# A nanobody against an Endozoicomonas HPt domain

An aspartate on one of the target's helices anchored the starting pose, with a threonine and an arginine from the nanobody's CDR2 loop both reaching for it. The target was an HPt domain-containing protein from Endozoicomonas, and the sequence used may be a single domain of it. Every structure and every change in binding described here came from computer prediction, with nothing measured at the bench.

Target sequence: MDNLEKYDQMLAEIRRDFLNKLEVISDKMKMLYEDPSLCFTDSQAFSEMKTIAHNLHGSAGTFGFKPISEAATPLDRLLTDLEQGYQGMSVDEQNLKRIRAMLSELIVSVDESLTRDDG

Starting nanobody: QVQLQESGGGLVQPGGSLRLSCAASGSTLSKNTVGWYRQVPGKERELVATITSRGVAIFADSARGRFTISRGNAKNTVYLQMNNLKPEDTAVYYCWSRNRRDDGTDTWGQGTQVTVSS

Predicted structure:
Amino acid sequence: MDNLEKYDQMLAEIRRDFLNKLEVISDKMKMLYEDPSLCFTDSQAFSEMKTIAHNLHGSAGTFGFKPISEAATPLDRLLTDLEQGYQGMSVDEQNLKRIRAMLSELIVSVDESLTRDDG
Amino acid sequence: QVQLQESGGGLVQPGGSLRLSCAASGSTLSKNTVGWYRQVPGKERELVATITSRGVAIFADSARGRFTISRGNAKNTVYLQMNNLKPEDTAVYYCWSRNRRDDGTDTWGQGTQVTVSS
């Protein structure tokens, strides 16, 4: 096996491991999508959504899932701004609408990636 | 390649209900993101509802709470149940499917007219 074939096999394994993690992430995002207002009232829900968005923003493109990284970027950015103490926010209908839209785009991109690489 | 055919449109009074069906042939829809768009003459098509391959339903704000989307994979069909219809819902409704194998090429049905009028 030459070095190019070995490199390709390593990339495929990394990609498969990422897809396995995405299944868990997809289930978590479905739960958060059922009531995204929890981001304003439940610090654990906020932290979970932010961790998902941040990790997918930072790593999905590296593993060949650029649509996921692109969908995660605006959500990660919004949640980072909120975390930095831009006021203890009550439920704000405009921010809730933004979070719902950004989360739905992320869910779509993740689910498409999970079903595209069946094998 | 997949081919899509809509049915179930028609004339209905405000407050009424319709169920649209989208039957696929040539390939299965079970692994595709599938949904419904609508178009009023002179305007761009707008998303109404999407269902992901893993069963997550996503709705435009105008549809949320009034419409449901479901998948009948045994029949290779996607349904849009529309309740509490308003005159603003009058449009041609198009079934839509994203091809999972070809760089995001989309397949569209030919459309079915929904008219909400008293």

Residues are numbered sequentially along each chain, without an antibody numbering scheme. That aspartate was the target's D111, contacted by the binder's T52 and R54. Further along CDR2, V56 lay against the target's K30 and I107, and I58 against its S104. The binder's T33 in CDR1 and R98 in CDR3 both engaged the target's E112. Each variant was made from the current lead and compared with it, and mutations always refer to the binder.

## The CDR2 turn and the acidic patch

The first variant, G55D, replaced a CDR2 glycine that had no consistent contact with the target. It was expected to help binding and became the current lead. D55 made no lasting contact either, and the one addition, the binder's R54 coming near the target's like-charged K30, does not explain a gain. An effect on the shape of the turn is possible.

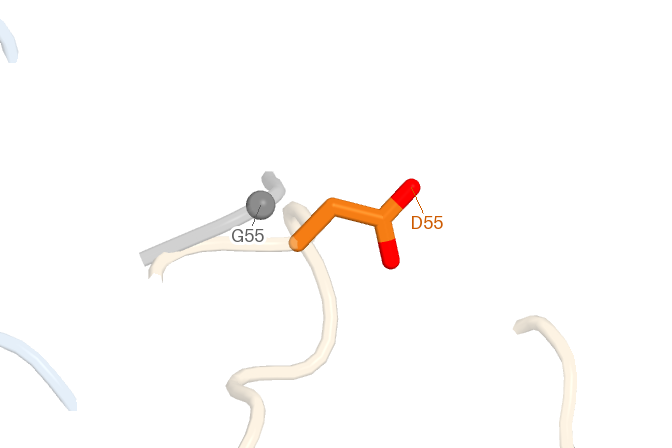
G55D, with no target residue near enough to draw; close-ups show the old side chain in gray, the new one in orange and target residues in blue. Here and below, any dashes link polar atoms that lie close in one sampled model; a bond that most other predictions lack is treated as absent in the text.

T50S and R54T came together in CDR2. T50 had only grazed the target's V108, whereas R54 formed salt bridges with its E23 and D111 and rested on D111 and L114. The pair was expected to hurt badly and was dropped. The model could no longer place the nanobody with confidence. Losing the arginine's charge and reach is a plausible cause, but the two mutations were not tested apart.

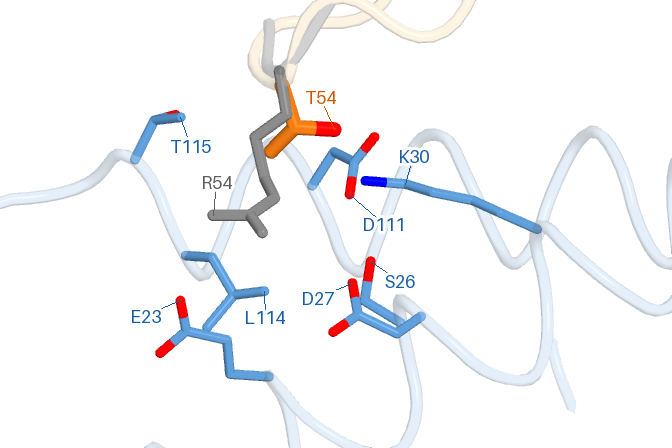
R54T, laid onto the earlier pose, with the target's E23, K30, D111 and L114 among the residues drawn.

R54V exchanged the same arginine, with its links to the target's E23 and D111, for a small hydrophobic residue. Predicted binding came out about level, and the lead was kept. The nanobody had docked differently, however, with V54 against the target's R77, L78 and M102. The tie therefore gave no evidence that valine could do the arginine's job at the original site.

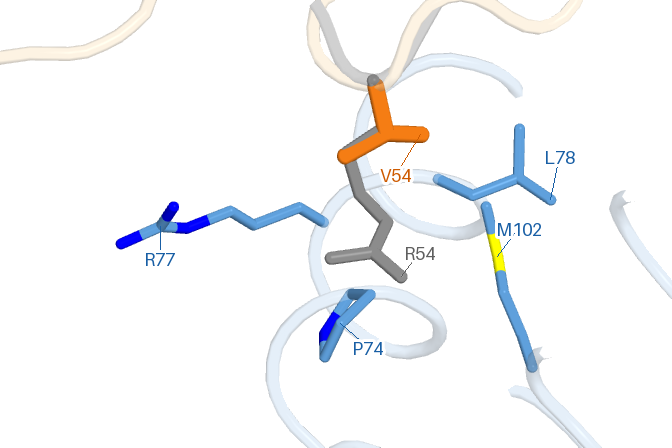
R54V, with the old binder laid onto the new pose, beside the target's P74, R77, L78 and M102.

In CDR3, R100Y removed an arginine that by now lay against the target's E112 and formed a salt bridge with it. This was expected to hurt severely, and R100 stayed. No reliable pose emerged. Tyrosine cannot supply a positive charge, so this acidic part of the target probably lost a partner it needed.

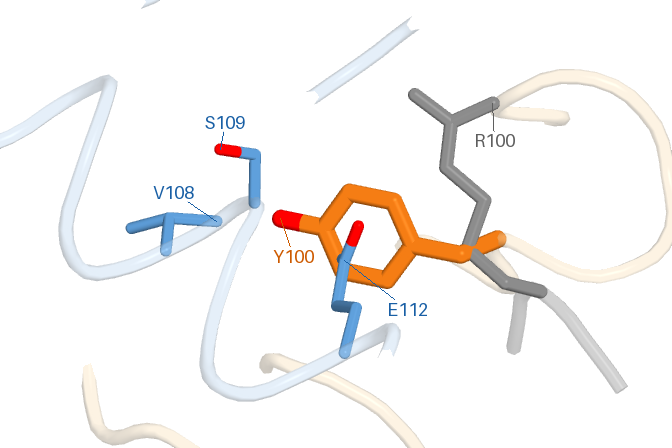
R100Y, laid onto the earlier pose, near the target's V108, S109 and E112.

## The CDR2 strand along the target's Y33 and I107

A57P altered a CDR2 alanine that just brushed the target's Y33. The proline was expected to help and was carried forward. It touched Y33 just as lightly, so the contacts offer no explanation. Proline restricts the backbone and may have held the neighboring side chains in a useful arrangement.

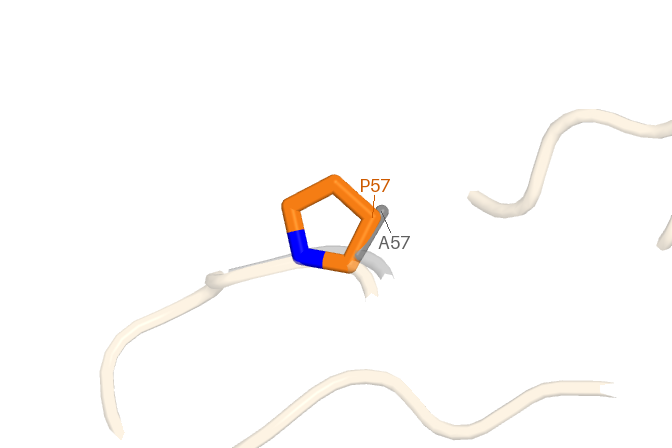
A57P, with no target residue close enough to be drawn.

Next door, V56I added a carbon to the valine resting on the target's K30. The model expected this to hurt, so valine remained. Isoleucine leaned on the same lysine and found no new partner. The reason for the loss was unclear, though the larger branched shape may have fitted less comfortably.

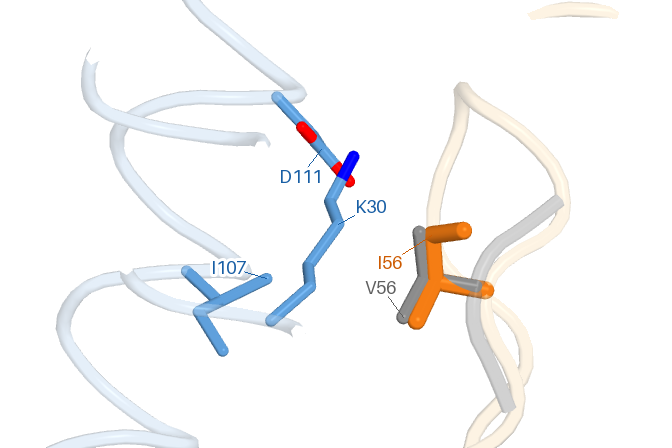
V56I beside the target's K30, I107 and D111.

I58L moved the branch point of a CDR2 side chain that lay against the target's Y33 and S104. This variant was expected to help, and it took over as the current lead. Leucine kept those contacts and also reached the target's I107. Since the two residues are isomers, the gain probably came from a better fit to this largely nonpolar patch.

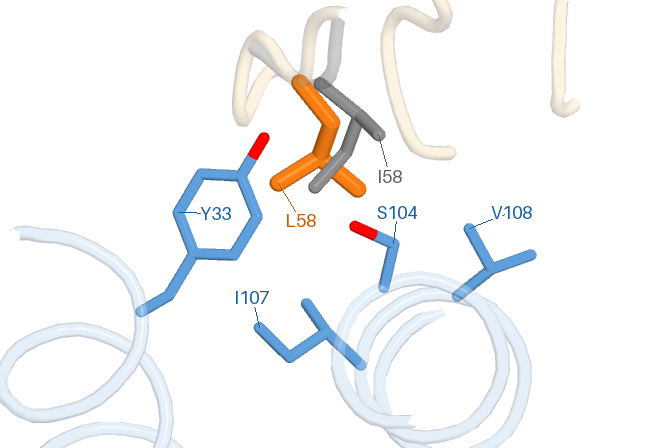
I58L among the target's Y33, S104, I107 and V108.

L58Q then put an amide where leucine met the target's Y33, S104 and I107. It was expected to hurt a great deal and was set aside. The docking became uncertain. Glutamine is similar in size, but burying its polar end against a ring and an aliphatic side chain would likely cost hydrogen bonds to water with little in return.

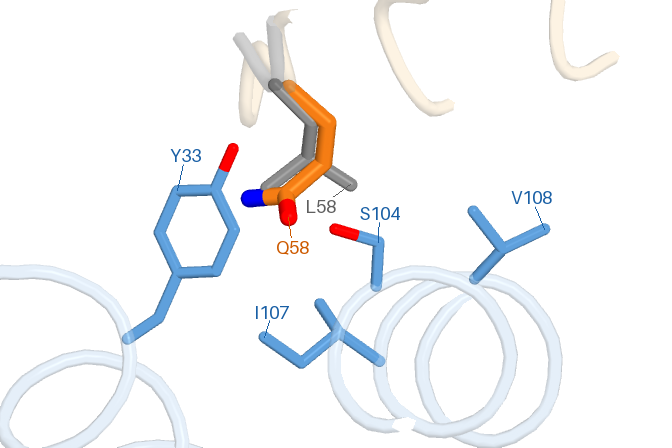
L58Q, laid onto the earlier pose, among the target's Y33, S104, I107 and V108.

## Around the target's D111, E112 and T115

T52R lengthened a CDR2 residue that sat against the target's V108 and D111 and hydrogen-bonded to the latter. Predicted binding was hurt badly, and threonine was retained. There was no trustworthy pose to inspect. Although arginine complements an aspartate in charge, it probably could not fit where a short hydroxyl-bearing residue had nestled against the helix.

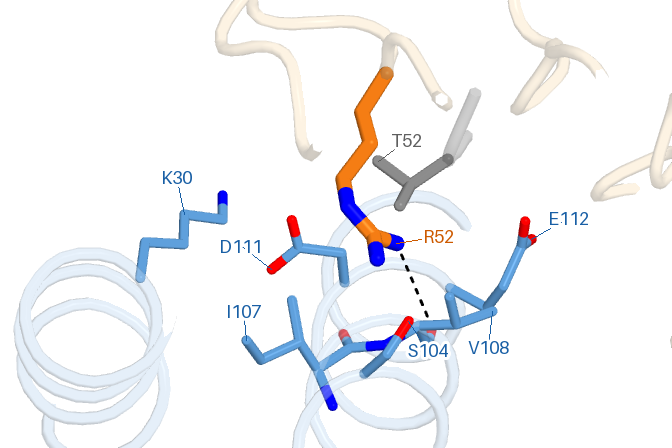
T52R with the target's K30, S104, I107, V108, D111 and E112.

R54N substituted a shorter, neutral residue for the arginine that paired with the target's E23 and D111 and lay on L114. This was expected to hurt heavily, leaving the lead unchanged. The complex did not settle into a confident arrangement. In the designs tested up to this point, the original pose seemed to depend on R54, since every replacement had lost or changed it.

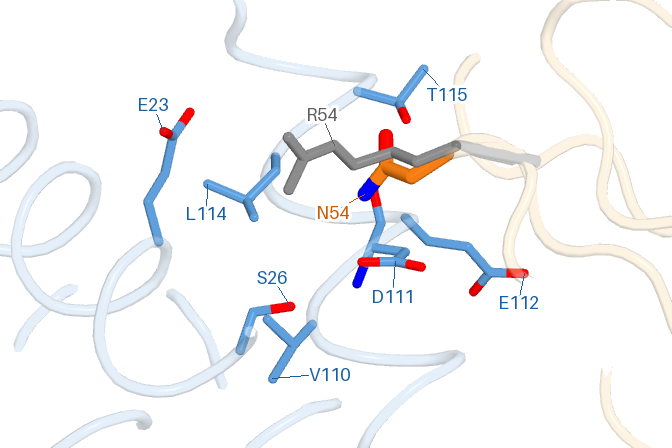
R54N, laid onto the earlier pose, with the target's E23, D111, L114 and T115 among the residues drawn.

R98T took away a CDR3 salt bridge to the target's E112. It was expected to make little difference and was not adopted. T98 scarcely reached E112, and the binder's R100 lost its bridge to that glutamate too. Meanwhile, the binder's K31 gained a hydrogen bond to the backbone of the target's R116, and its R101 settled against T115. These contacts may have compensated, which suggests that charge pairing at E112 was not indispensable in itself.

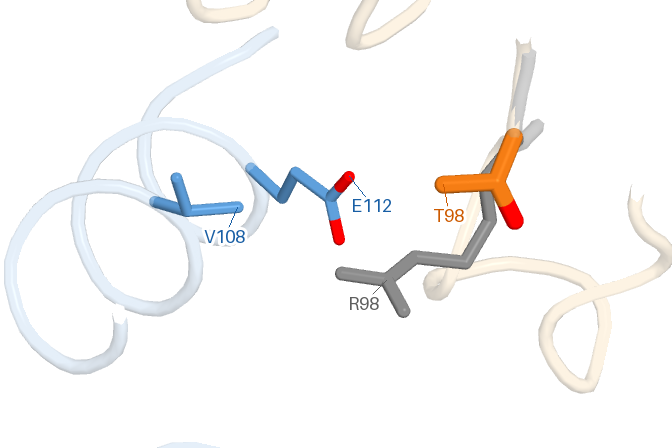
R98T near the target's V108 and E112.

S53K changed a CDR2 serine that hydrogen-bonded to the backbone of the target's D111 and E112, and that both touched and hydrogen-bonded to T115. A large loss of binding was expected, so serine stayed. Lysine lay against E112 and T115 and bonded to the T115 backbone, but the bonds to D111 and E112 were gone. The binder's K31 also left T115, and its R100 left E112. The longer side chain appeared to disturb a closely fitted polar network.

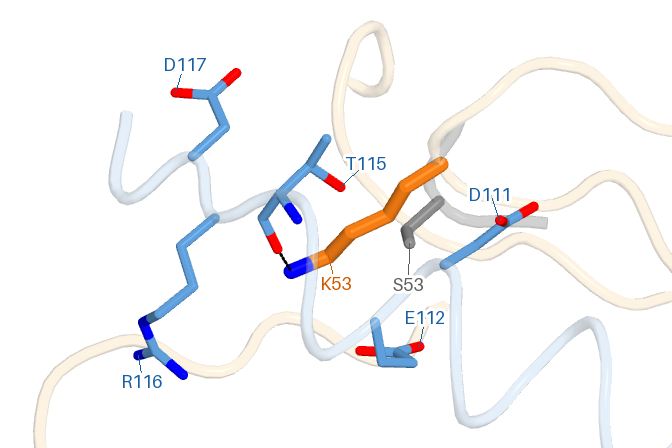
S53K beside the target's D111, E112, T115, R116 and D117.

S53F placed an aromatic ring at the same position, in place of the serine bonded to the target's D111, E112 and T115. It too was expected to hurt sharply and was discarded. This time no dependable pose was found. Taken with the lysine variant, the result suggested that the position needed a small residue able to hydrogen-bond close to the helix.

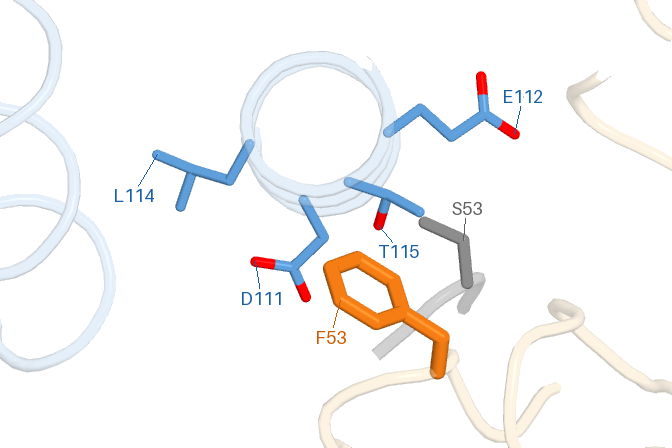
S53F beside the target's D111, E112, L114 and T115.

## Both flanks of the target's K30

R54N and V56Y were combined in the next variant. R54 had paired with the target's E23 and D111 while sitting near the like charge of K30, and V56 had rested on K30. Together they were expected to help, and both entered the current lead. N54 lay against the target's D111 and T115, while the binder's K31 and S53 no longer packed against T115. Y56 kept the K30 contact, added Y33 and hydrogen-bonded to the target's E34. Because R54N alone had fared so poorly on the same lead, the tyrosine probably supplied an anchor that made the arginine unnecessary.

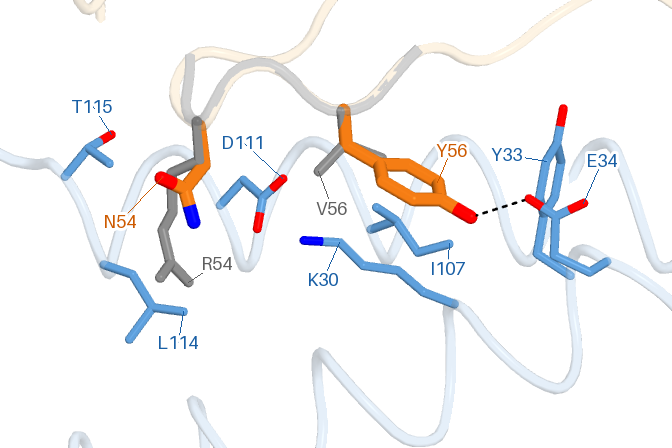
R54N and V56Y with the target's K30, Y33, E34, D111 and T115 among the residues drawn.

Y56W was paired with R101F in CDR3. The tyrosine had touched the target's K30 and Y33 and bonded to E34, and the arginine had rested on its D117. The combination was expected to hurt greatly and went no further. The pose shifted, with W56 covering the target's K30, Y33, S104 and I107 but making no bond to E34. F101 spread over the target's F65, P67, I68, E112, S113 and R116. Other contacts formed, but the binder's L58 lost I107, N54 lost T115, and S53 lost its bond to the E112 backbone. The bulky rings may have pulled CDR2 out of register, though neither mutation could be blamed alone.

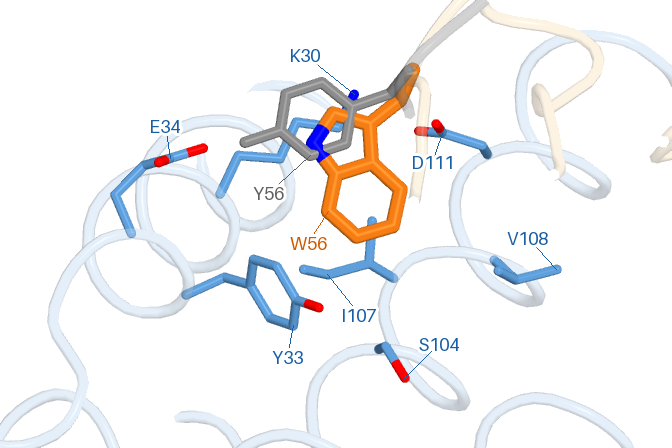
Y56W among the target's K30, Y33, E34, S104, I107, V108 and D111.

N54R restored arginine where asparagine lay against the target's D111 and T115, this time with Y56 present. It was expected neither to help nor to hurt appreciably, and N54 was kept. R54 formed salt bridges with the target's E23, D111 and D118 and touched L114, but again approached K30. The binder's K31 and S53 packed on T115 again, and Y56 bonded to the K30 backbone, while its R100 stopped packing on E112. With predicted binding similar for either residue at 54, the earlier gain could be credited to V56Y.

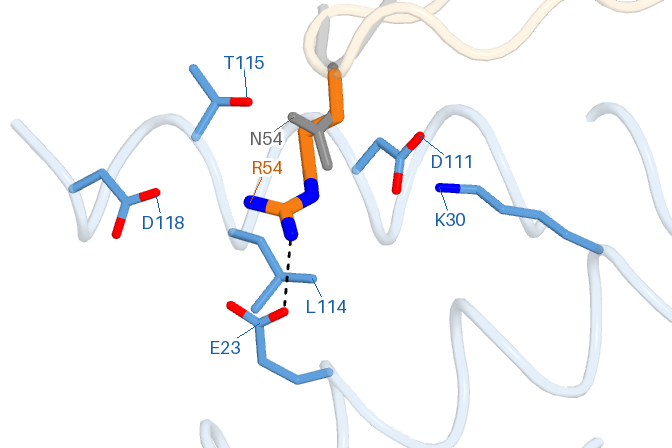
N54R with the target's E23, K30, D111, L114, T115 and D118.

Y56K replaced the ring that lay on the target's K30 and Y33 and bonded to E34. The expected effect was to hurt binding severely, and tyrosine remained. The model gave no convincing pose. Lysine might in principle have paired with E34, but it lacked the flat surface and probably brought a positive charge too near K30.

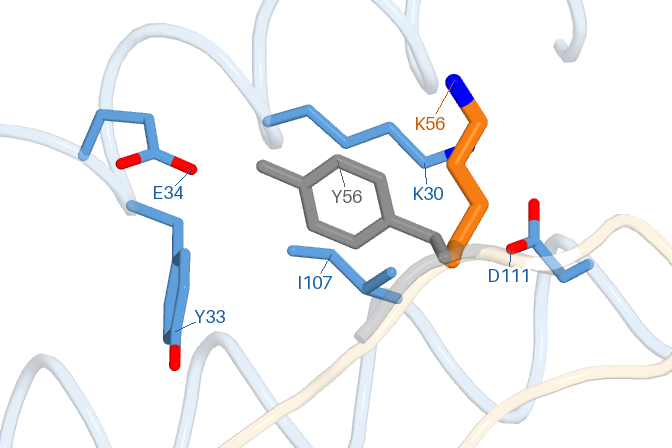
Y56K, laid onto the earlier pose, near the target's K30, Y33, E34, I107 and D111.

## What the target wants from a binder

The best design carried R54N, G55D, V56Y, A57P and I58L, all in CDR2. It was predicted to bind far better than the starting nanobody, with a confidently modelled interface.

Final nanobody: QVQLQESGGGLVQPGGSLRLSCAASGSTLSKNTVGWYRQVPGKERELVATITSNDYPLFADSARGRFTISRGNAKNTVYLQMNNLKPEDTAVYYCWSRNRRDDGTDTWGQGTQVTVSS

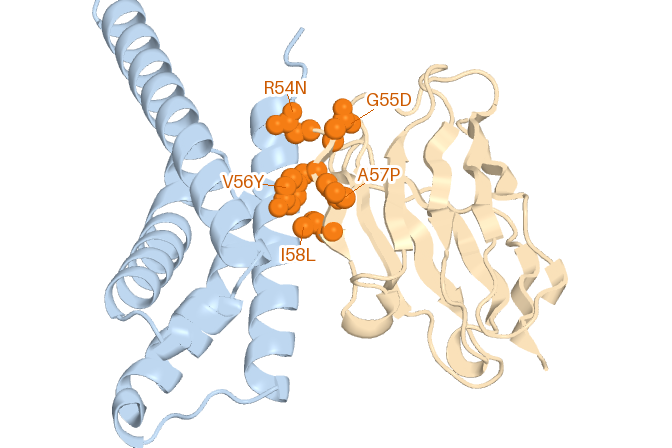
The final complex, with the target in pale blue, the binder in pale orange and the side chains that differ from the start as orange spheres.

The predictions favored a binder whose CDR2 spanned the target's helical face from K30, Y33 and E34 across to D111 and T115. At one side, they preferred tyrosine at binder position 56, offering a ring to K30 and Y33 and a hydroxyl to E34. Beside it, leucine at 58 suited the patch formed by the target's Y33, S104 and I107. At the other side, they favored the small hydroxyl-bearing T52 and S53, which hydrogen-bonded closely to the helix bearing D111. Position 54 accepted asparagine or arginine once Y56 was present, but without it only arginine held the original pose. D55 and P57 were also favored, perhaps for their effect on loop shape.

The target's E112 was met by the binder's T33, R98 and R100, of which R100 looked worth preserving and R98 replaceable. In the final model, the binder's F59 backbone also bonded to the target's Y33, and its framework residues D61 and R64 paired with the target's R100 and E34, respectively, although no variant tested these. The predictions argued against bulky residues at binder positions 52 and 53, isoleucine or lysine at 56, glutamine at 58, tyrosine at 100, and the combination of W56 with F101.